The target is a STAS domain-containing protein from Streptomyces.

Target sequence: MNTQPSARVHSYEERGTFVVVVSGEFDMEEQELLLAAWGEAERRNLPVTAVDLSGVTFGDSSFIHGLSQGWLRHRDSGRKLVLAGPLHPRLEMLLDLTGVLEHFDTVASLADALTDSPEEPAG

Starting nanobody (VHH), numbered sequentially along the chain: QVQLVESGGGLVQAGGSLRLACIASGRTSRLKMVAWFRQAPGKEREFVAAIRWKGGNTYYGESVKGRFTISRDNAKNTVYLQMNRLKPEDTAVYFCAASKYLYSNPDDPEHYDFWGQGTQVTVSS

A model of the two together, with the target as the first chain:
């Protein structure tokens, strides 16, 4: 029986962008790690947070909630949250079918997020 | 899946105008960027223009800047290419392409996941 966390979240700042890297299988236990990353993003108050999802192999409703909370927090503070792929196909389908994917700028890679941050349209 | 269908091609005199349309259908909510490319006989495919599906940022190839305008009508899932002051060297098959991701270099055709069949534009002197 595996009761250990199956996903990891870590963060750092690079070129004026706050970077959050998520990997593994994301479930309810890992939700607090992502919410803590949003708190750190707020404390740093950088204009863009890039979330690298290229290492995520599974997500469920807790992942959807975590991303949605991140989106709301960034919007409410005038900051932008960008997703960096490539997304695992099952994760992409989950985010698309739940209507979450259309709310995000999704760049092809973390490198793309760091070299050319897309401008947010007035909203 | 996403399907892209181009229309509006044809024969026009140099100095004239044409408006191409690219109509997207299917799961268009997954689209992030739409572009036009063109290919003349014996030449490599050339980037013409791109637009973000959301937000509307636009990008243009050197050879068309100032003459062509890309725009979108998301209510109709359609991207337009307005081509003004056409020259014989604009003669090509024009392809619509779409990507599931935003890229910092939108001019690379390998970044596009979906492609239309193309529409011929012929500019006579």
């Amino acid at each position: 029986m595996n009761t250990q966390p199956s996903a990891r979240v870590h963060s750092y700042e690079e070129r004026g962008t706050f970077v959050v890297v998520v990997s593994g299988e994301f479930d309810m236990e890992e939700q607090e790690l992502l919410l803590a990353a949003w708190g750190e993003a707020e404390r740093r108050n950088l204009p863009v947070t890039a979330v690298d999802l290229s290492g995520v192999t599974f997500g469920d409703s807790s992942f959807i909630h975590g991303l949605s909370q991140g989106w709301l927090r960034h919007r409410d503070s005038g900051r932008k949250l960008v997703l960096a792929g490539p997304l695992h196909p099952r994760l992409e389908m989950l985010l698309d079918l739940t209507g979450v994917l259309e709310h995000f700028d999704t760049v092809a890679s973390l490198a793309d997020a760091l070299t050319d941050s897309p401008e947010e349209p007035a909203g | 899946q996403v399907q892209l269908v181009e229309s509006g091609g044809g024969l026009v005199q140099a100095g004239g105008s044409l408006r191409l349309a690219c109509i997207a259908s299917g799961r268009t909510s997954r689209l992030k960027m739409v572009a036009w490319f063109r290919q003349a006989p014996g030449k490599e495919r050339e980037f013409v223009a791109a637009i973000r599906w959301k937000g509307g940022n636009t990008y243009y190839g050197e050879s068309v800047k100032g003459r062509f305008t890309i725009s979108r009508d998301n209510a109709k899932n359609t991207v337009y290419l307005q081509m003004n002051r056409l020259k014989p060297e604009d003669t090509a098959v024009y392809f619509c392409a779409a990507s599931k991701y935003l890229y910092s270099n939108p001019d690379d055709p390998e970044h596009y996941d979906f492609w239309g069949q193309g529409t011929q534009v012929t500019v006579s002197s």

Every structure and effect reported here is a computational prediction, not a measurement.

## Variant 1

S29->L/K54->D/Y103->T alters all three binding loops (CDRs) of the starting design, which is the first template. Binder S29 hydrogen-bonds to target D96, K54 grazes target E102 and H103, and Y103 rests on target A108. The substitutions greatly weaken the predicted association, and the template is kept. The binder cannot be placed reliably. A lost hydrogen bond, a new acid near E102 and a lost ring could each contribute.

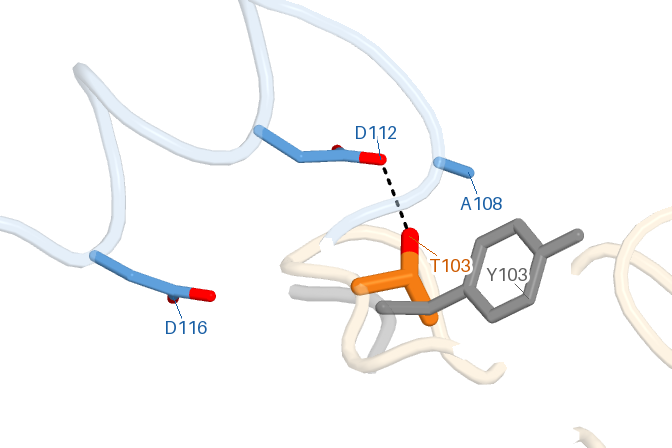
Y103->T with target A108, D112 and D116, showing the old side chain in gray, the new one in orange and target residues in blue. Here and below, any dashes link polar atoms that lie close in one sampled model; the discussion ignores those that don't recur across predictions.

## Variant 2

K100->R changes a CDR3 lysine that lies against helical target residue E92 and forms a salt bridge with it. The prediction is a gain, and this variant becomes the template. R100 keeps the bridge, and binder S29 now also packs against target E102. Arginine's flat guanidinium group offers more hydrogen-bond donors than lysine's amine and may pair better with the carboxylate.

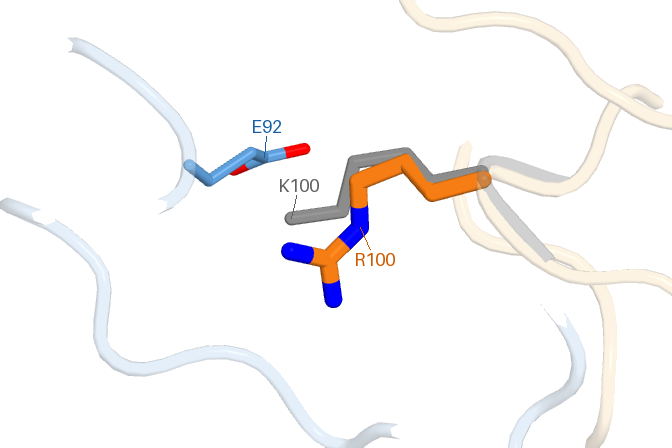
K100->R with target E92.

## Variant 3

R100->K/D113->E restores the lysine opposite target E92 and lengthens a CDR3 acid that has no stable target contact. Predicted binding weakens sharply, so neither substitution is kept. The modelled placement is uncertain. Because the starting design has a defined interface with K100, the reversal alone seems insufficient, and E113 may disturb the loop.

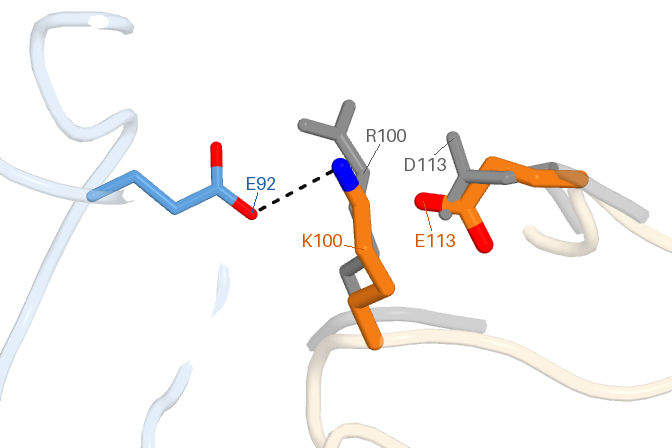
R100->K and D113->E with target E92.

## Variant 4

R27->N replaces the CDR1 arginine that forms a salt bridge with D96 on a target helix. Predicted affinity falls far behind that of the template, which stays. No dependable complex emerges. Asparagine is polar but short and neutral, so it probably cannot replace the charge pair.

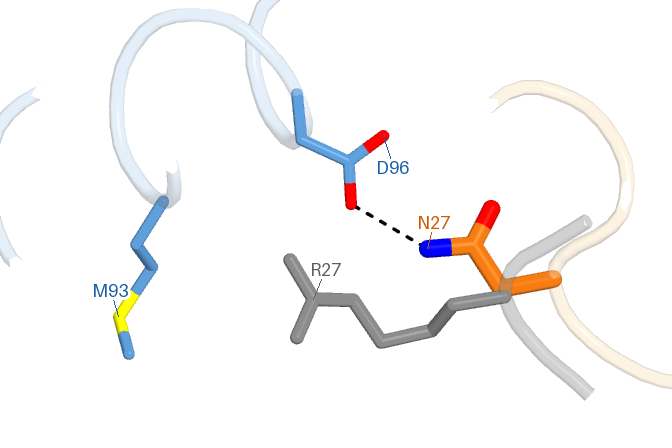
R27->N with target M93 and D96.

## Variant 5

R27->K/R30->K/Y59->K changes the CDR1 arginines paired with target D96 and E92, respectively, and a CDR2 tyrosine without lasting target contact. The computed association is much weaker, and the template stands. The binder's position is unresolved although both CDR1 charges remain. Arginine's shape may matter, but an effect of K59 cannot be excluded.

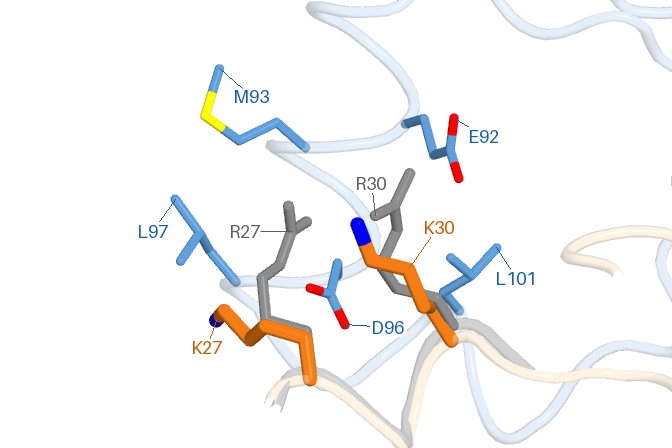
R27->K and R30->K with target E92, M93, D96, L97 and L101.

## Variant 6

R27->L puts a hydrophobic side chain in place of the binder's bridge to target D96. The predicted result is a large loss, and R27 is retained. Again no reliable arrangement is found. Target M93 is nearby, but any nonpolar contact leucine could offer apparently fails to replace the salt bridge.

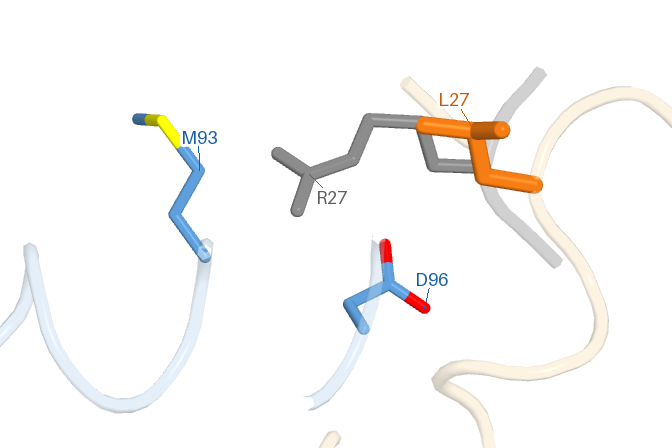
R27->L with target M93 and D96.

## Variant 7

S29->G/K54->R removes a CDR1 side chain that hydrogen-bonds to target D96 and packs against E102, and extends the CDR2 lysine that skims target E102 and H103. Predicted binding improves, and both substitutions enter the template. G29 makes only marginal contact with target D96, L101 and E102, while R54 hydrogen-bonds to the E102 backbone and lies against H103. Arginine's reach is a plausible cause, though glycine may also help by freeing the loop.

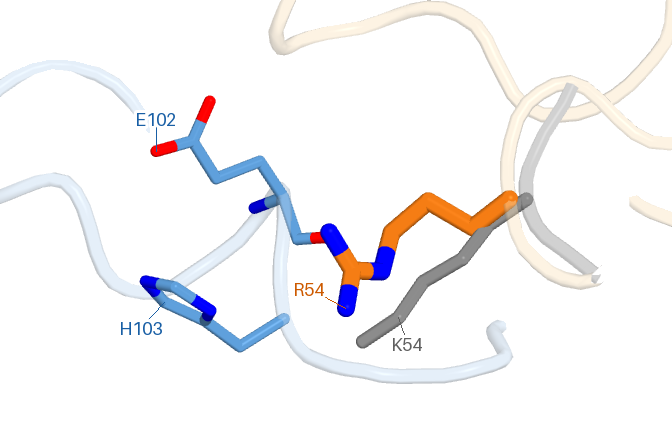
K54->R with target E102 and H103.

## Variant 8

R27->I/P106->I/D107->I replaces the arginine that bridges to target D96 and now also packs against L97, plus two CDR3 residues with no persistent target contact. Predicted affinity comes out behind, and the template is unchanged. Binder I27 only brushes D96. Binder I106 meets target P118, I107 meets target P121 and A122, and the backbone of binder S104 gains a hydrogen bond to target D112. These additions, mostly at the target's C-terminal tail, seem not to repay the lost bridge.

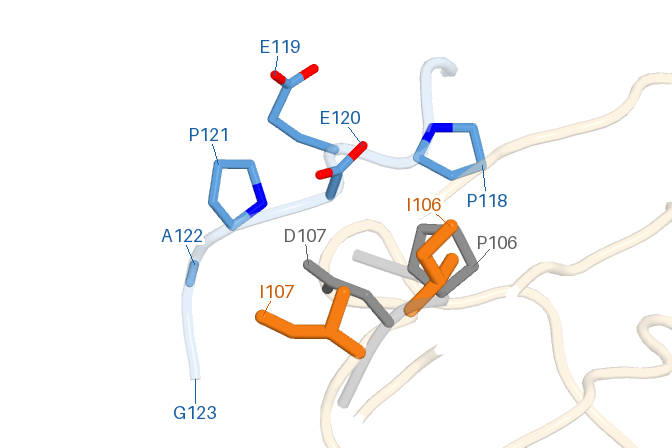
P106->I and D107->I with the target segment from P118 to G123.

## Variant 9

R30->Y/G55->S/G56->Q exchanges the CDR1 arginine paired with target E92 and two CDR2 glycines that make no steady contact. The modelled association strengthens, and all three substitutions are carried forward. Y30 lies across target E92, D96 and L101, while S55 and Q56 still do not engage the target. Binder R54 gains packing against target F104 and D105, and binder R52 no longer sits near the like-charged target K80. The ring may cover the helical surface well while R100 still pairs with E92, but a CDR2 adjustment could equally explain the gain.

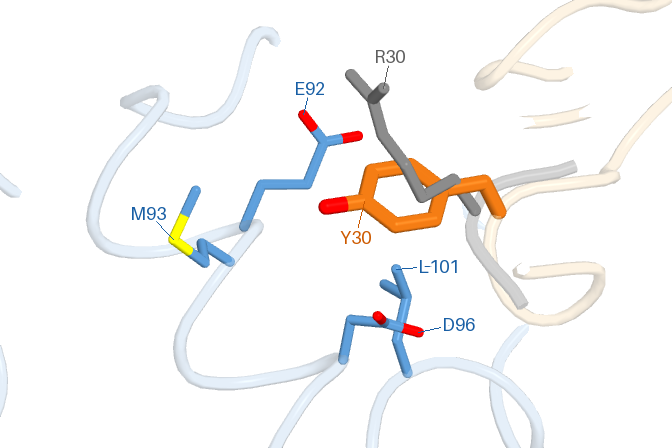
R30->Y with target E92, M93, D96 and L101.

## Variant 10

Y101->S removes a CDR3 ring that packs against target loop residues P86, T106, V107 and A108 and hydrogen-bonds to the L87 backbone. The prediction is a heavy loss, so tyrosine stays. The binder has no well-defined placement. Serine keeps a hydroxyl but probably lacks the bulk to fill the site and the length to reach L87.

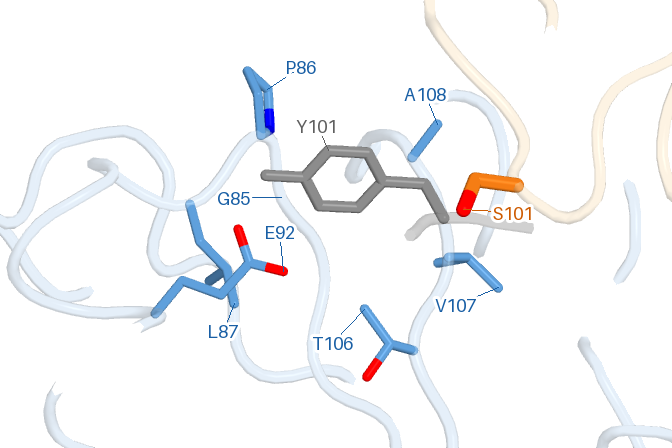
Y101->S with target P86, L87, T106, V107 and A108.

## Variant 11

L31->I swaps isomers at a CDR1 position that has no stable target contact. Predicted binding improves, and this variant becomes the template. I31 does not engage the target either, so contacts do not explain the gain. Its branching close to the backbone may steady the loop between binder Y30 and K32.

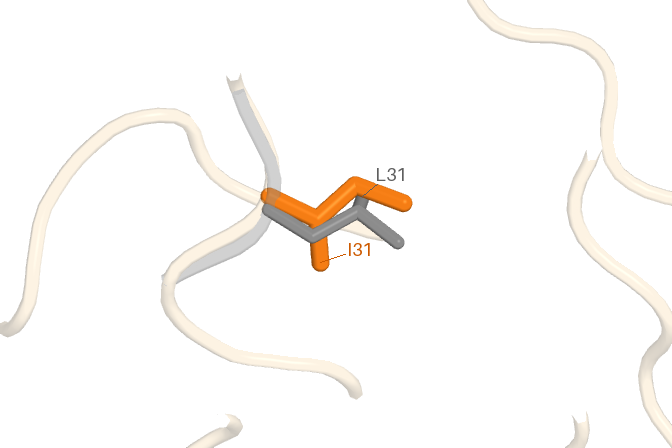
L31->I, with no target residue close enough to be drawn.

## Variant 12

T58->D/R100->N changes a CDR2 threonine without steady target contact and the arginine that lies along target E92 and bridges to it. Predicted affinity drops far below that of the template, which is retained. The complex is poorly defined. Loss of the bridge is a likely cause, although the added negative charge could also be unfavorable near this acidic target.

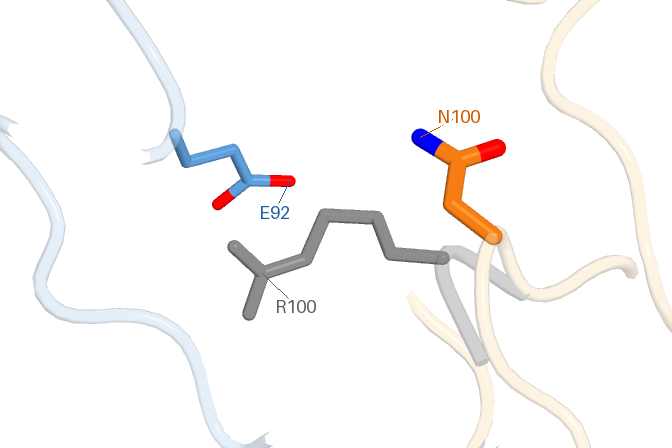
R100->N with target E92.

## Variant 13

G29->S/R54->K reverses the substitutions of variant 7. In the template, G29 only grazes target D96, L101 and E102. R54 packs along target H103, F104 and D105, hydrogen-bonds to the H103 backbone and forms a salt bridge with D105. The reversal weakens the predicted association and is not adopted. S29 recovers its D96 hydrogen bond and E102 packing, but K54 keeps only packing against D105. This suggests that arginine's contacts outweigh serine's, though the two substitutions are not tested separately.

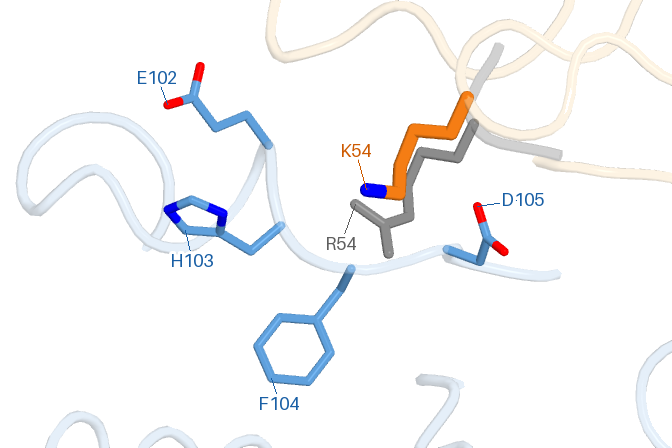
R54->K with target E102, H103, F104 and D105.

## Variant 14

Y101->R replaces the binder ring that lies against target P86 and T106 to A108 and bonds to the L87 backbone. The computed outcome is a large loss, leaving the template in place. No trustworthy placement is obtained. Arginine has length and hydrogen-bond donors, but a flexible, charged side chain probably suits this largely nonpolar site poorly.

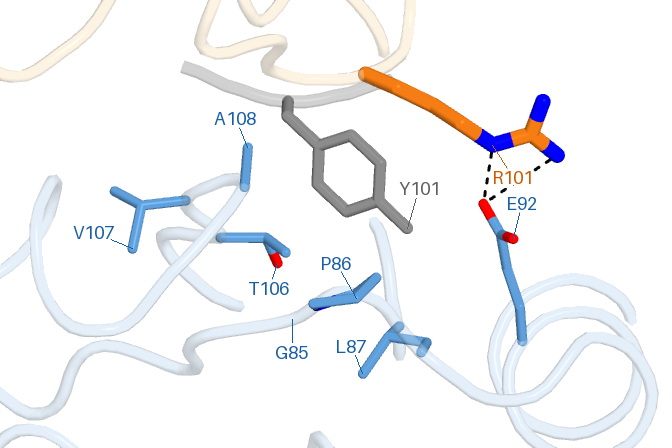
Y101->R with target P86, L87, T106, V107 and A108.

## Variant 15

R54->K/Y59->F/Y101->H changes the arginine spanning target H103 to D105, a tyrosine in faint contact with target P118, and the tyrosine bonded to the target L87 backbone. Predicted binding weakens greatly, and none of the three is kept. The binder's orientation is uncertain. Histidine's smaller, more polar ring may not stand in for tyrosine, but the other substitutions prevent a firm attribution.

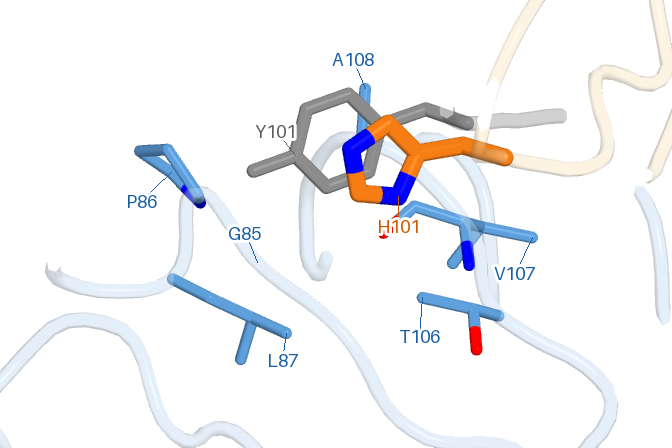
Y101->H with target P86, L87, T106, V107 and A108.

## Variant 16

L102->K alters a CDR3 leucine that packs against target D105 and V107 and forms backbone-to-backbone hydrogen bonds with target T106 and A108. Predicted affinity comes out far behind, so leucine remains. K102 preserves all these contacts and adds a salt bridge with D105, so the contacts alone do not explain the loss. Stripping water from a charged group beside V107 may cost more than the bridge returns, especially as binder R54 already pairs with D105 in the template.

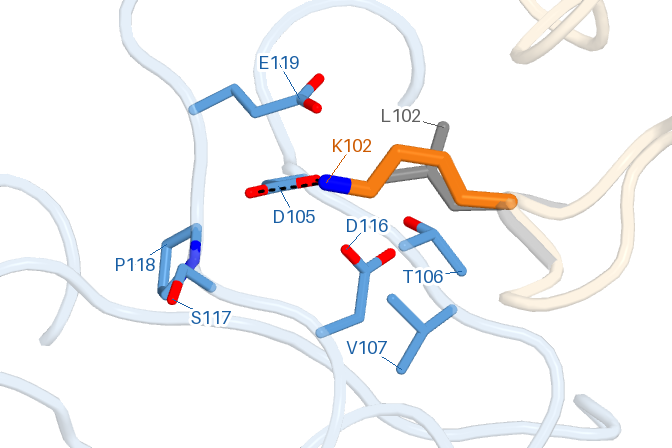
L102->K with target D105, T106, V107 and the segment from D116 to E119.

## Variant 17

R100->K/L102->H changes the arginine paired with target E92 and the leucine resting on target D105 and V107. The predicted association is much weaker, and the template is kept. Both new residues retain their predecessors' contacts, and the binder S104 backbone gains a hydrogen bond to target D112, so no missing contact accounts for the result. Variant 2 favors arginine over lysine at 100, and polar histidine may add a penalty beside V107.

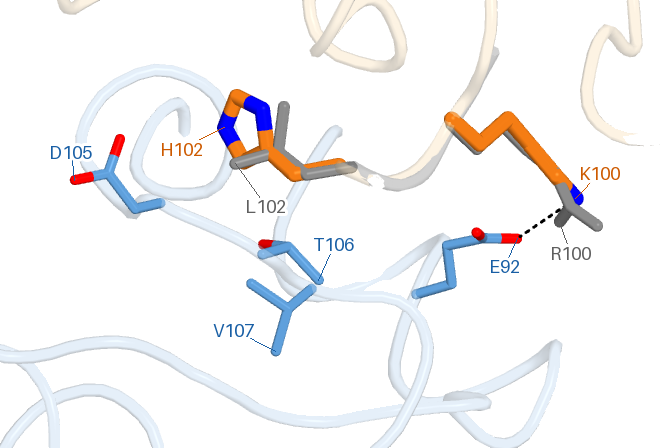
R100->K and L102->H with target E92, D105, T106 and V107.

## Variant 18

R100->L/Y103->W removes the binder's charge opposite target E92 and enlarges the ring resting on target A108. The prediction is a large loss, and neither substitution is adopted. The complex cannot be modelled with confidence. Leucine cannot form the salt bridge and tryptophan may crowd the site, but their effects are not separable.

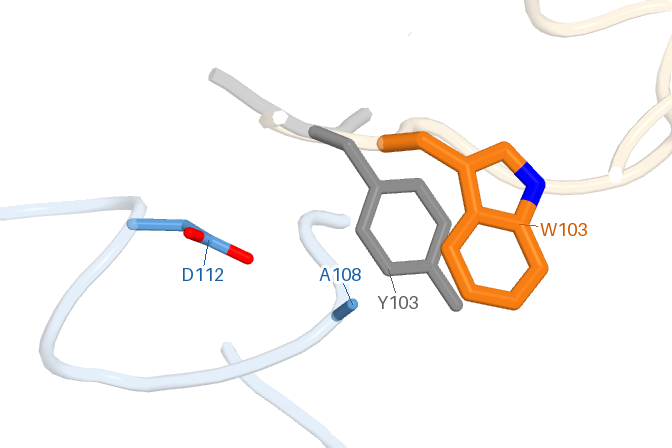
R100->L and Y103->W with target E92, A108 and D112.

## The best design and the target's preferences

The best design is variant 11, which carries S29->G/R30->Y/L31->I/K54->R/G55->S/G56->Q/K100->R. Its predicted binding is far better than that of the starting design, and its interface is modelled with confidence.

Final sequence: QVQLVESGGGLVQAGGSLRLACIASGRTGYIKMVAWFRQAPGKEREFVAAIRWRSQNTYYGESVKGRFTISRDNAKNTVYLQMNRLKPEDTAVYFCAASRYLYSNPDDPEHYDFWGQGTQVTVSS

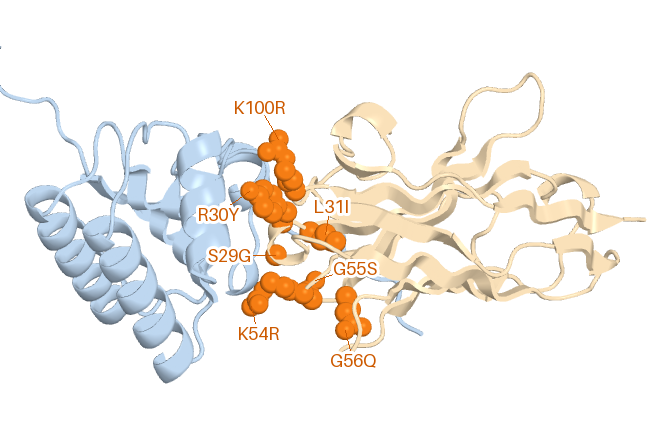
The final complex, with the target in pale blue, the binder in pale orange and the side chains that differ from the start as orange spheres.

The predictions favor arginine at three binder positions facing target acids: R27 with D96, R100 with E92, and R54 with D105 and the neighboring backbone. Single substitutions support the first two, while the evidence for R54 comes from combinations.

Against the target's loops, the predictions favor tyrosine at binder position 101, which packs against P86 and T106 to A108 and reaches the L87 backbone. They favor nonpolar leucine at 102, where the backbone pairs with target T106 and A108. Binder Y30 covers the helical surface at target E92, D96 and L101, and Y103 rests on target A108, though neither position is varied alone. Binder K32, never varied, hydrogen-bonds to the backbone of target L101 and F104. Isoleucine is favored at binder position 31 despite making no steady contact.

The predictions argue against neutral residues at binder positions 27 and 100, lysine in place of the three arginines, small or charged residues at 101, and polar or charged residues at 102. An added salt bridge or extra contact with the target's tail does not by itself improve predicted binding.